The target was a BlaI/MecI/CopY family transcriptional regulator from Planctomycetia. An antibody Fv was modelled against a site spanning helices, loops and strands rich in basic side chains.

Target: MPENLPTDRELQILAVLWECGESTVREVYEQLRGQGEALAQNTVQAFLRLMTEKQLVKYRQRGRAFVYRAAKPQKRTRSELVSSLVQRAFDGAVDALVQSAFDAKTPSEEELQRLEELLRQHRPAKRKTGTRKQDGR

Starting design: VH: QITLKESGPTLVKPTQTLTLTCTFSGFSLSSTSLGVSWIRQPPGKALEWLASIDYDDFKDYNPSLKSRLTVTKDTSKNQVVLTMTNMDPVDTATYYCARSWGIYLDYWGQGTLVTVSS VL: DIQMTQSPSSLSTSVGDRVTITCRASQDVDNDVAWYQQKPGKAPKLLIYDADYLQSGVASRFSGSGSGTDFTFTISSLQPEDVATYFCQQAYGTPRTFGQGTKLEIK

The two are predicted to dock like this:
Amino acid sequence: MPENLPTDRELQILAVLWECGESTVREVYEQLRGQGEALAQNTVQAFLRLMTEKQLVKYRQRGRAFVYRAAKPQKRTRSELVSSLVQRAFDGAVDALVQSAFDAKTPSEEELQRLEELLRQHRPAKRKTGTRKQDGR
Amino acid sequence: QITLKESGPTLVKPTQTLTLTCTFSGFSLSSTSLGVSWIRQPPGKALEWLASIDYDDFKDYNPSLKSRLTVTKDTSKNQVVLTMTNMDPVDTATYYCARSWGIYLDYWGQGTLVTVSS
Amino acid sequence: DIQMTQSPSSLSTSVGDRVTITCRASQDVDNDVAWYQQKPGKAPKLLIYDADYLQSGVASRFSGSGSGTDFTFTISSLQPEDVATYFCQQAYGTPRTFGQGTKLEIK
């Protein structure tokens, strides 16, 4: 199955949908314009149509307009992008990716604390072998 | 913390109009694609979706009940109001309001039982 | 209206067992299906949306799958606190409709 990873522009549109929820073409356009993007509304509509074909967004009719939403939650999309990057550019080495991210931007103290908590959460649980090994010895 | 709470009468006579208020906190209908839905559950039976109202005042109604339902909101008070006309004993149910997060209902109120009898 | 037919209507199993509940839509609803848990006297709680995605704060033993018309909800290892009624909901069409529910009990 071909990869349906979003481009940079498609990610900008997805970010609006993740932040704002279901949105019309006009609502996406107004959000992007408020962020300083100089895209015409017809261009946003063309992106949303292409993104529908790529299964990046879904739509439904709400009254007289279509509303769009991201086809996947932000967390799932982030995981897919990172997984692709780790495999393609870092030969599967997550620590190499993290090192490159630190080289590109020094994390704040707050970010470091959150990272430490995340590392703790992802450590394998200790195996229940210490007591039984002692008993078998 | 997101909460919703239903308030209104618990006993209604046949033919009367039911008015229920949903008061919510922890979110606003002012700037994001959120909404509030009304759902009911007759004792021992399946849930039935009644109506919704979104941040931009778009309203949607269960077609089988549309002539009897009106939903409105007061964004400044964080309230949504359901009005249901011509109540009948078959309308006895627990009535819930719930936050509409896109097409799904992610937070629900505790519900209020409305009994319709003479 | 789109009918959601849920099976079984009730189920009694043991702690640690795998539980499977199915839901069939009367027409294609894409993956616009949610699963809810409702304990007696309580409001429903959203567990799964988009057919297979876990709501935040929901235990990983819950899962969902399916698209089109056939949907499955699974509890990988039943726990005592999972005693409840479970029901699916389609959010593809108006009105949104719910299955009649599956009452889950522990032997």

All structures and outcomes here were predictions, and experiments might show something different. Numbering is sequential along each chain. Antibody residues are marked heavy or light, and all others belong to the target.

The first candidate combined heavy Y55E, F58Y and I103M. In CDR-H2, heavy Tyr55 had hydrogen-bonded to Glu27 and heavy Phe58 had rested on Arg62 and Gly63, while heavy Ile103 in CDR-H3 had lain against Arg60 and Arg69. The candidate ranked lower than the start. It gave no reliable pose, though a glutamate beside Glu27 may have been repelled.

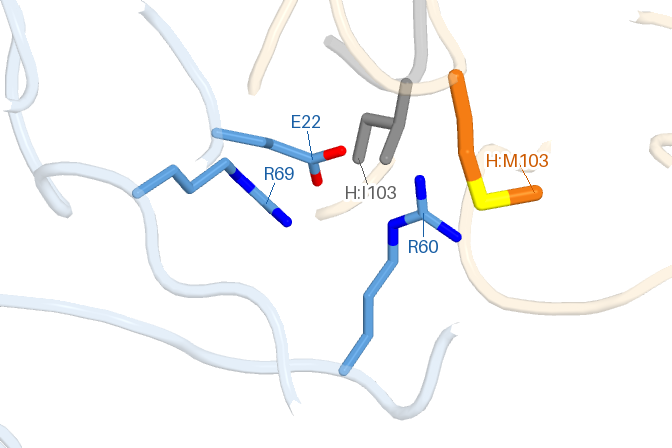
Heavy I103M overlaid on the earlier pose near Glu22, Arg60 and Arg69, with the old side chain gray, the new one orange and target residues blue. Only one of the repeated predictions is pictured each time, with dashes for its possible hydrogen bonds; only those that persist from model to model count as bonds in the text.

Next came heavy S33K, heavy F58E and light D32Y. Heavy Ser33 in CDR-H1 had hydrogen-bonded to the backbone of Cys20 and Glu22, heavy Phe58 had touched Arg62 and Gly63, and light Asp32 in CDR-L1 had formed salt bridges with Lys58 and Arg69. Predicted affinity was far lower. The binding geometry was uncertain, but removing an acid from between two basic residues was a plausible cost.

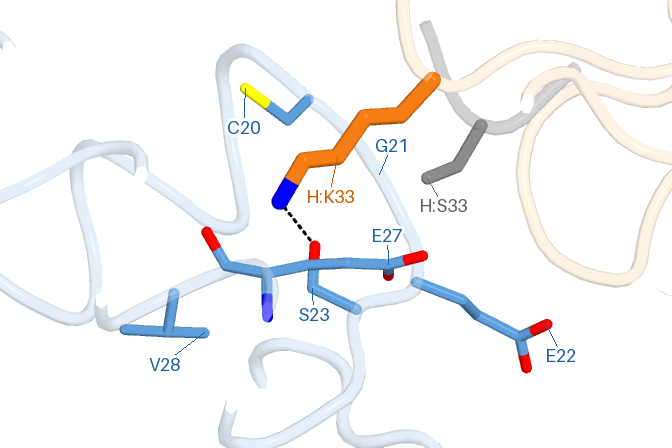
Heavy S33K with target Cys20 to Ser23 and Glu27.

Heavy G102N added a side chain in CDR-H3, where glycine had only grazed Glu22. The mutation was predicted to stabilize the complex greatly and was carried forward. The asparagine hydrogen-bonded to the Glu22 backbone and leaned on Arg69, apparently filling unused space with a suitable polar group. Light Asp50 also gained a salt bridge to Arg69, and heavy Tyr55 settled against Glu27.

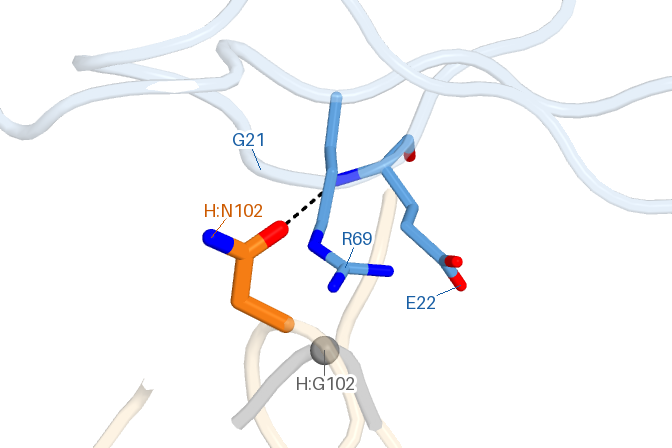
Heavy G102N with target Gly21, Glu22 and Arg69.

Heavy S33W replaced the serine that sat against Gly21 and bonded to the Cys20 and Glu22 backbone. This candidate ranked lower than the best design so far. Tryptophan touched Cys20 and hydrogen-bonded to Glu22, Ser23 and Glu27, but heavy Asn102 lost its backbone bond and heavy Tyr55 its packing against Glu27. The bulky ring probably made its contacts at its neighbours' expense.

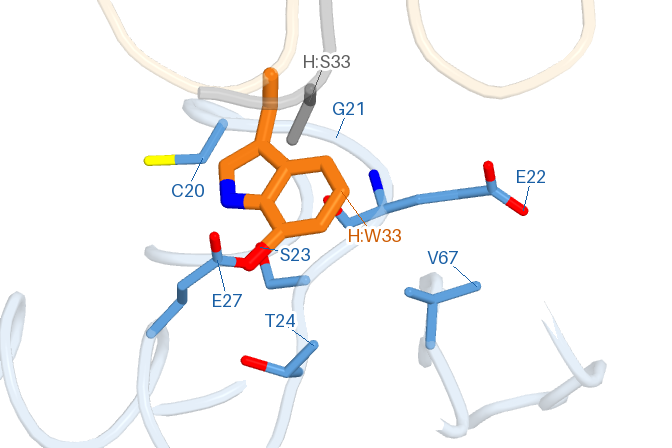
Heavy S33W with target Cys20, Glu22, Ser23 and Glu27.

Heavy S33K, at that same backbone-binding serine, was then paired with light D52N in CDR-L2, where the aspartate by now scarcely reached Arg76. Predicted affinity was higher, and both mutations were kept. The lysine lay along Cys20 and Glu27, heavy Trp101 gained contact with Cys20, and light Asn52 had no lasting partner. A positive charge may have suited this acidic patch, although neither mutation was tested alone.

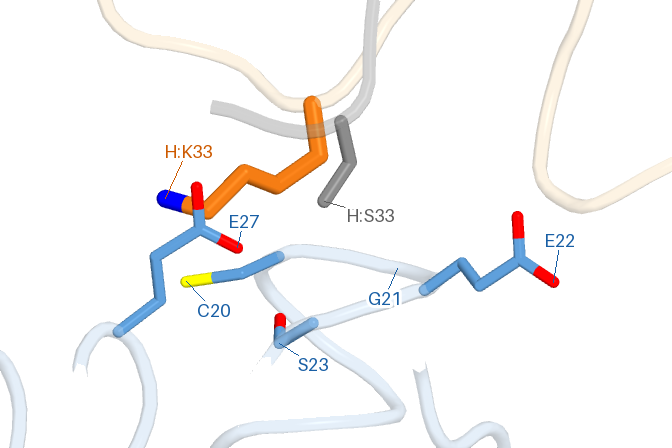
Heavy S33K with target Cys20, Glu22 and Glu27.

Another candidate carried heavy D54Q, heavy F58E and light N31W. Heavy Asp54 had formed a salt bridge with Arg62, heavy Phe58 had covered Arg62 and Gly63, and light Asn31 had hydrogen-bonded to Lys58. It ranked far lower. The antibody could not be placed reliably, so a weakened hold on both basic residues was only a possible explanation.

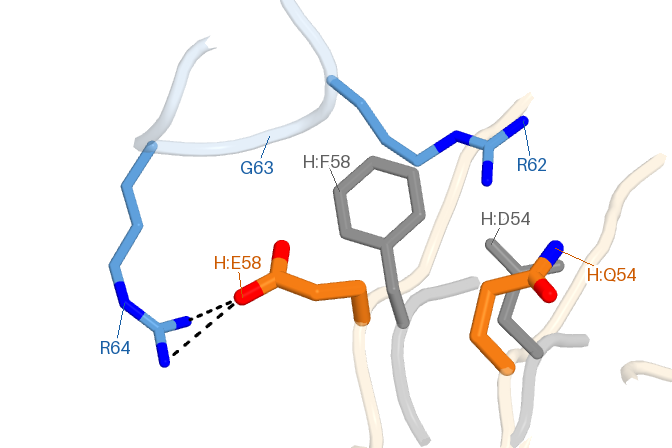
Heavy F58E and D54Q with target Arg62, Gly63 and Arg64.

Heavy I103D and light D30Q changed the isoleucine lying against Arg60 and Arg69 and the CDR-L1 aspartate paired with Lys58. Together they were predicted to destabilize the complex severely. No dependable pose emerged. An acid near arginines might seem attractive, but their side chains also offer nonpolar surface, which isoleucine may have covered better. Removing the Lys58 salt bridge could also have mattered.

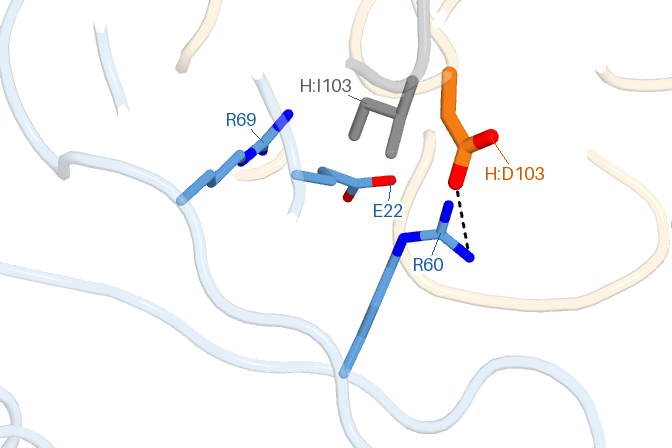
Heavy I103D with target Glu22, Arg60 and Arg69.

In CDR-H3, heavy W101Y and N102K were tried together. The tryptophan had touched Cys20 and Gly21, and the asparagine had held the Glu22 backbone and touched Arg69. Predicted affinity was lower. The tyrosine found no steady partner, and the new lysine merely rested against Glu22. Heavy Lys33 gained polar contacts, including a salt bridge to Glu27, but these apparently did not offset the CDR-H3 losses and a lost bond from heavy Tyr55 to Glu27.

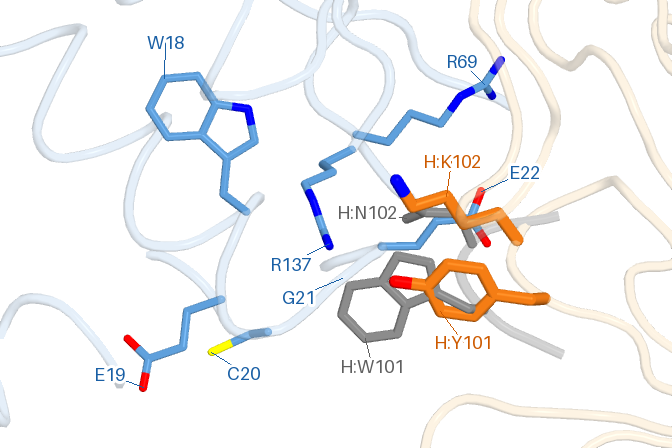
Heavy N102K and W101Y with target Cys20, Gly21, Glu22 and Arg69.

Light D50Q neutralized the CDR-L2 aspartate that paired with Arg69. The candidate ranked lower. Glutamine hydrogen-bonded to the Ala71 backbone instead, and light Tyr49 gained contact with Pro73, which suggested that the charge pair was worth more than both replacements.

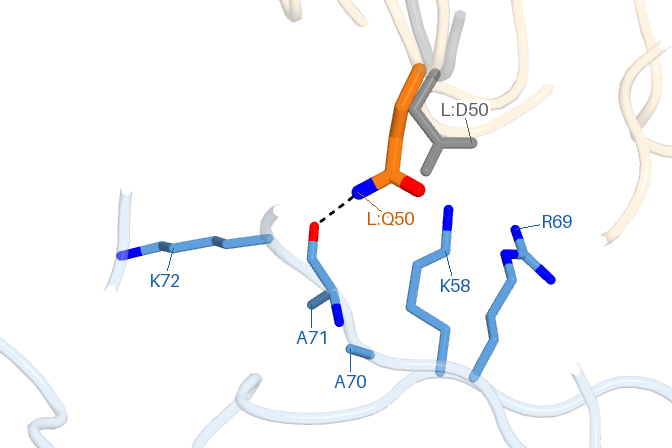
Light D50Q with target Lys58, Arg69 and Ala71.

Heavy K33Y and light D32Q altered the lysine alongside Cys20 and Glu27 and the aspartate bridging Lys58 and Arg69. Predicted affinity came out far lower. Tyrosine kept the lysine's contacts and added a hydrogen bond to Gln31, whereas the light-chain glutamine hardly reached either basic residue. The lost salt bridges were the likelier cause.

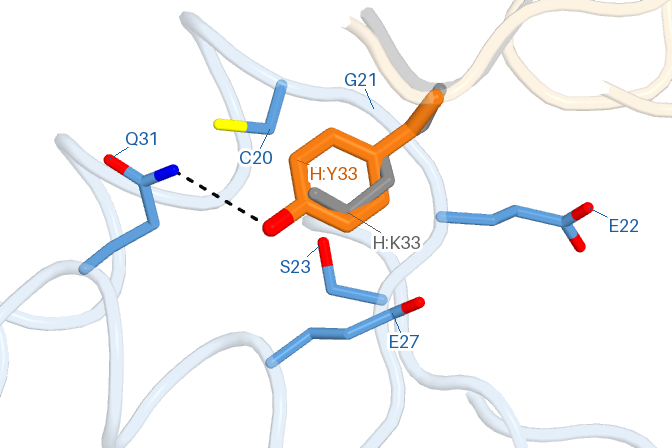
Heavy K33Y with target Cys20, Glu27 and Gln31.

Light D30T, Y53H and L54H followed. Light Asp30 had paired with Lys58, while in CDR-L2 light Tyr53 had rested on Lys72 and Pro73 and light Leu54 had brushed the target's C-terminal tail. The set ranked far lower. Threonine held Lys58 by a hydrogen bond alone, light His53 retained only Pro73, and light His54 had no stable contact. Heavy Lys33 gained polar contacts, but heavy Trp101 lost Cys20. Weaker charge pairing at Lys58 and reduced packing may both have contributed.

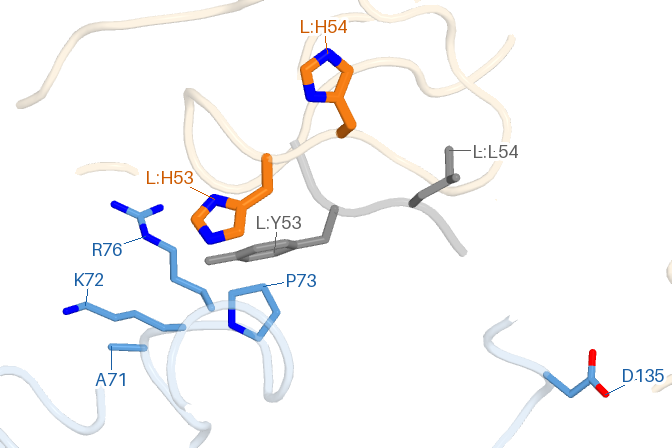
Light Y53H and L54H with target Lys72, Pro73, Arg76 and Asp135.

Heavy K33G, F58I and W101R spanned all three heavy CDRs. The lysine had touched Cys20 and Glu27, the phenylalanine Arg62 and Gly63, and the tryptophan Cys20 and Gly21. The combination was predicted to stabilize the complex and became the best design so far. Heavy Arg101 hydrogen-bonded to the backbone of Trp18 and Glu19, and heavy Ile58 stayed against Arg62. Glycine made little contact, but neighbouring heavy Thr32 now met Cys20 and Glu27, and heavy Tyr55 bonded to Arg62. Arginine may have suited the carbonyls at the helix end while glycine made room, though their shares could not be separated.

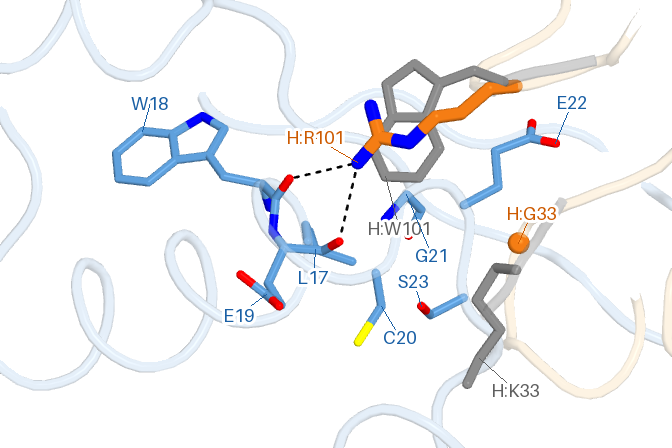
Heavy W101R and K33G with target Trp18, Glu19, Cys20 and Glu22.

Light D32P by itself replaced the aspartate between Lys58 and Arg69. Predicted affinity was far lower. No trustworthy pose resulted, but proline cannot form either salt bridge and may also have distorted CDR-L1.

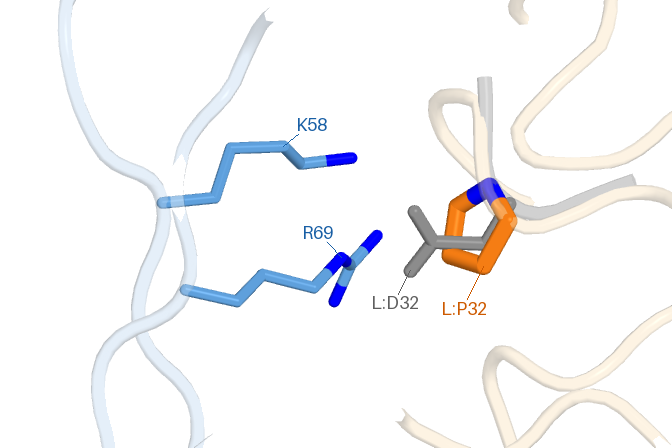
Light D32P overlaid on the earlier pose, with target Lys58 and Arg69.

Light Y53F removed the hydroxyl from a ring that now lay against Lys72, Pro73 and Arg76. The candidate ranked about the same and was not adopted. Phenylalanine kept those contacts, suggesting that the ring did the work.

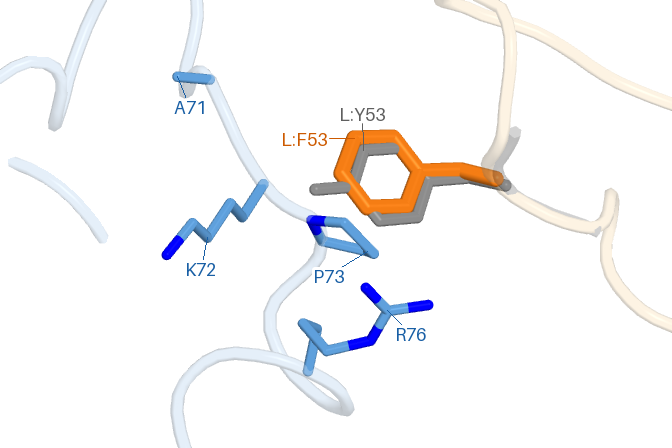
Light Y53F with target Lys72, Pro73 and Arg76.

The best design overall carried heavy S33G, F58I, W101R and G102N with light D52N, and ranked far higher than the start.

Final design: VH: QITLKESGPTLVKPTQTLTLTCTFSGFSLSSTGLGVSWIRQPPGKALEWLASIDYDDIKDYNPSLKSRLTVTKDTSKNQVVLTMTNMDPVDTATYYCARSRNIYLDYWGQGTLVTVSS VL: DIQMTQSPSSLSTSVGDRVTITCRASQDVDNDVAWYQQKPGKAPKLLIYDANYLQSGVASRFSGSGSGTDFTFTISSLQPEDVATYFCQQAYGTPRTFGQGTKLEIK

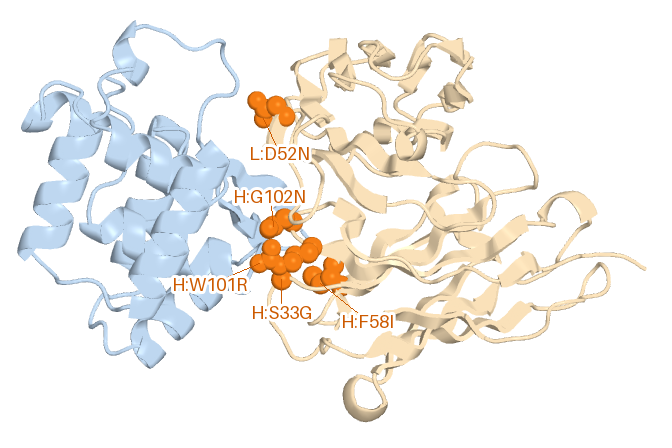
The final complex, with the target pale blue, the antibody pale orange and side chains that differ from the start as orange spheres.

The predictions favored acids facing the target's basic strands: light Asp32 and Asp50 at Lys58 and Arg69 and, on less direct evidence, light Asp30 at Lys58 and heavy Asp54 at Arg62. They also favored CDR-H3 side chains that hydrogen-bond to the target backbone, most clearly heavy Asn102 and possibly heavy Arg101. Nonpolar packing came from heavy Ile58 and Ile103 and from tyrosine or phenylalanine at light 53, while heavy Tyr55 linked Glu27 and Arg62. Glycine and lysine at heavy 33 each appeared in higher-ranking combinations. The changes to avoid were tryptophan there, removal of the acids facing the strands and, tentatively, new acids at heavy 55, 58 or 103.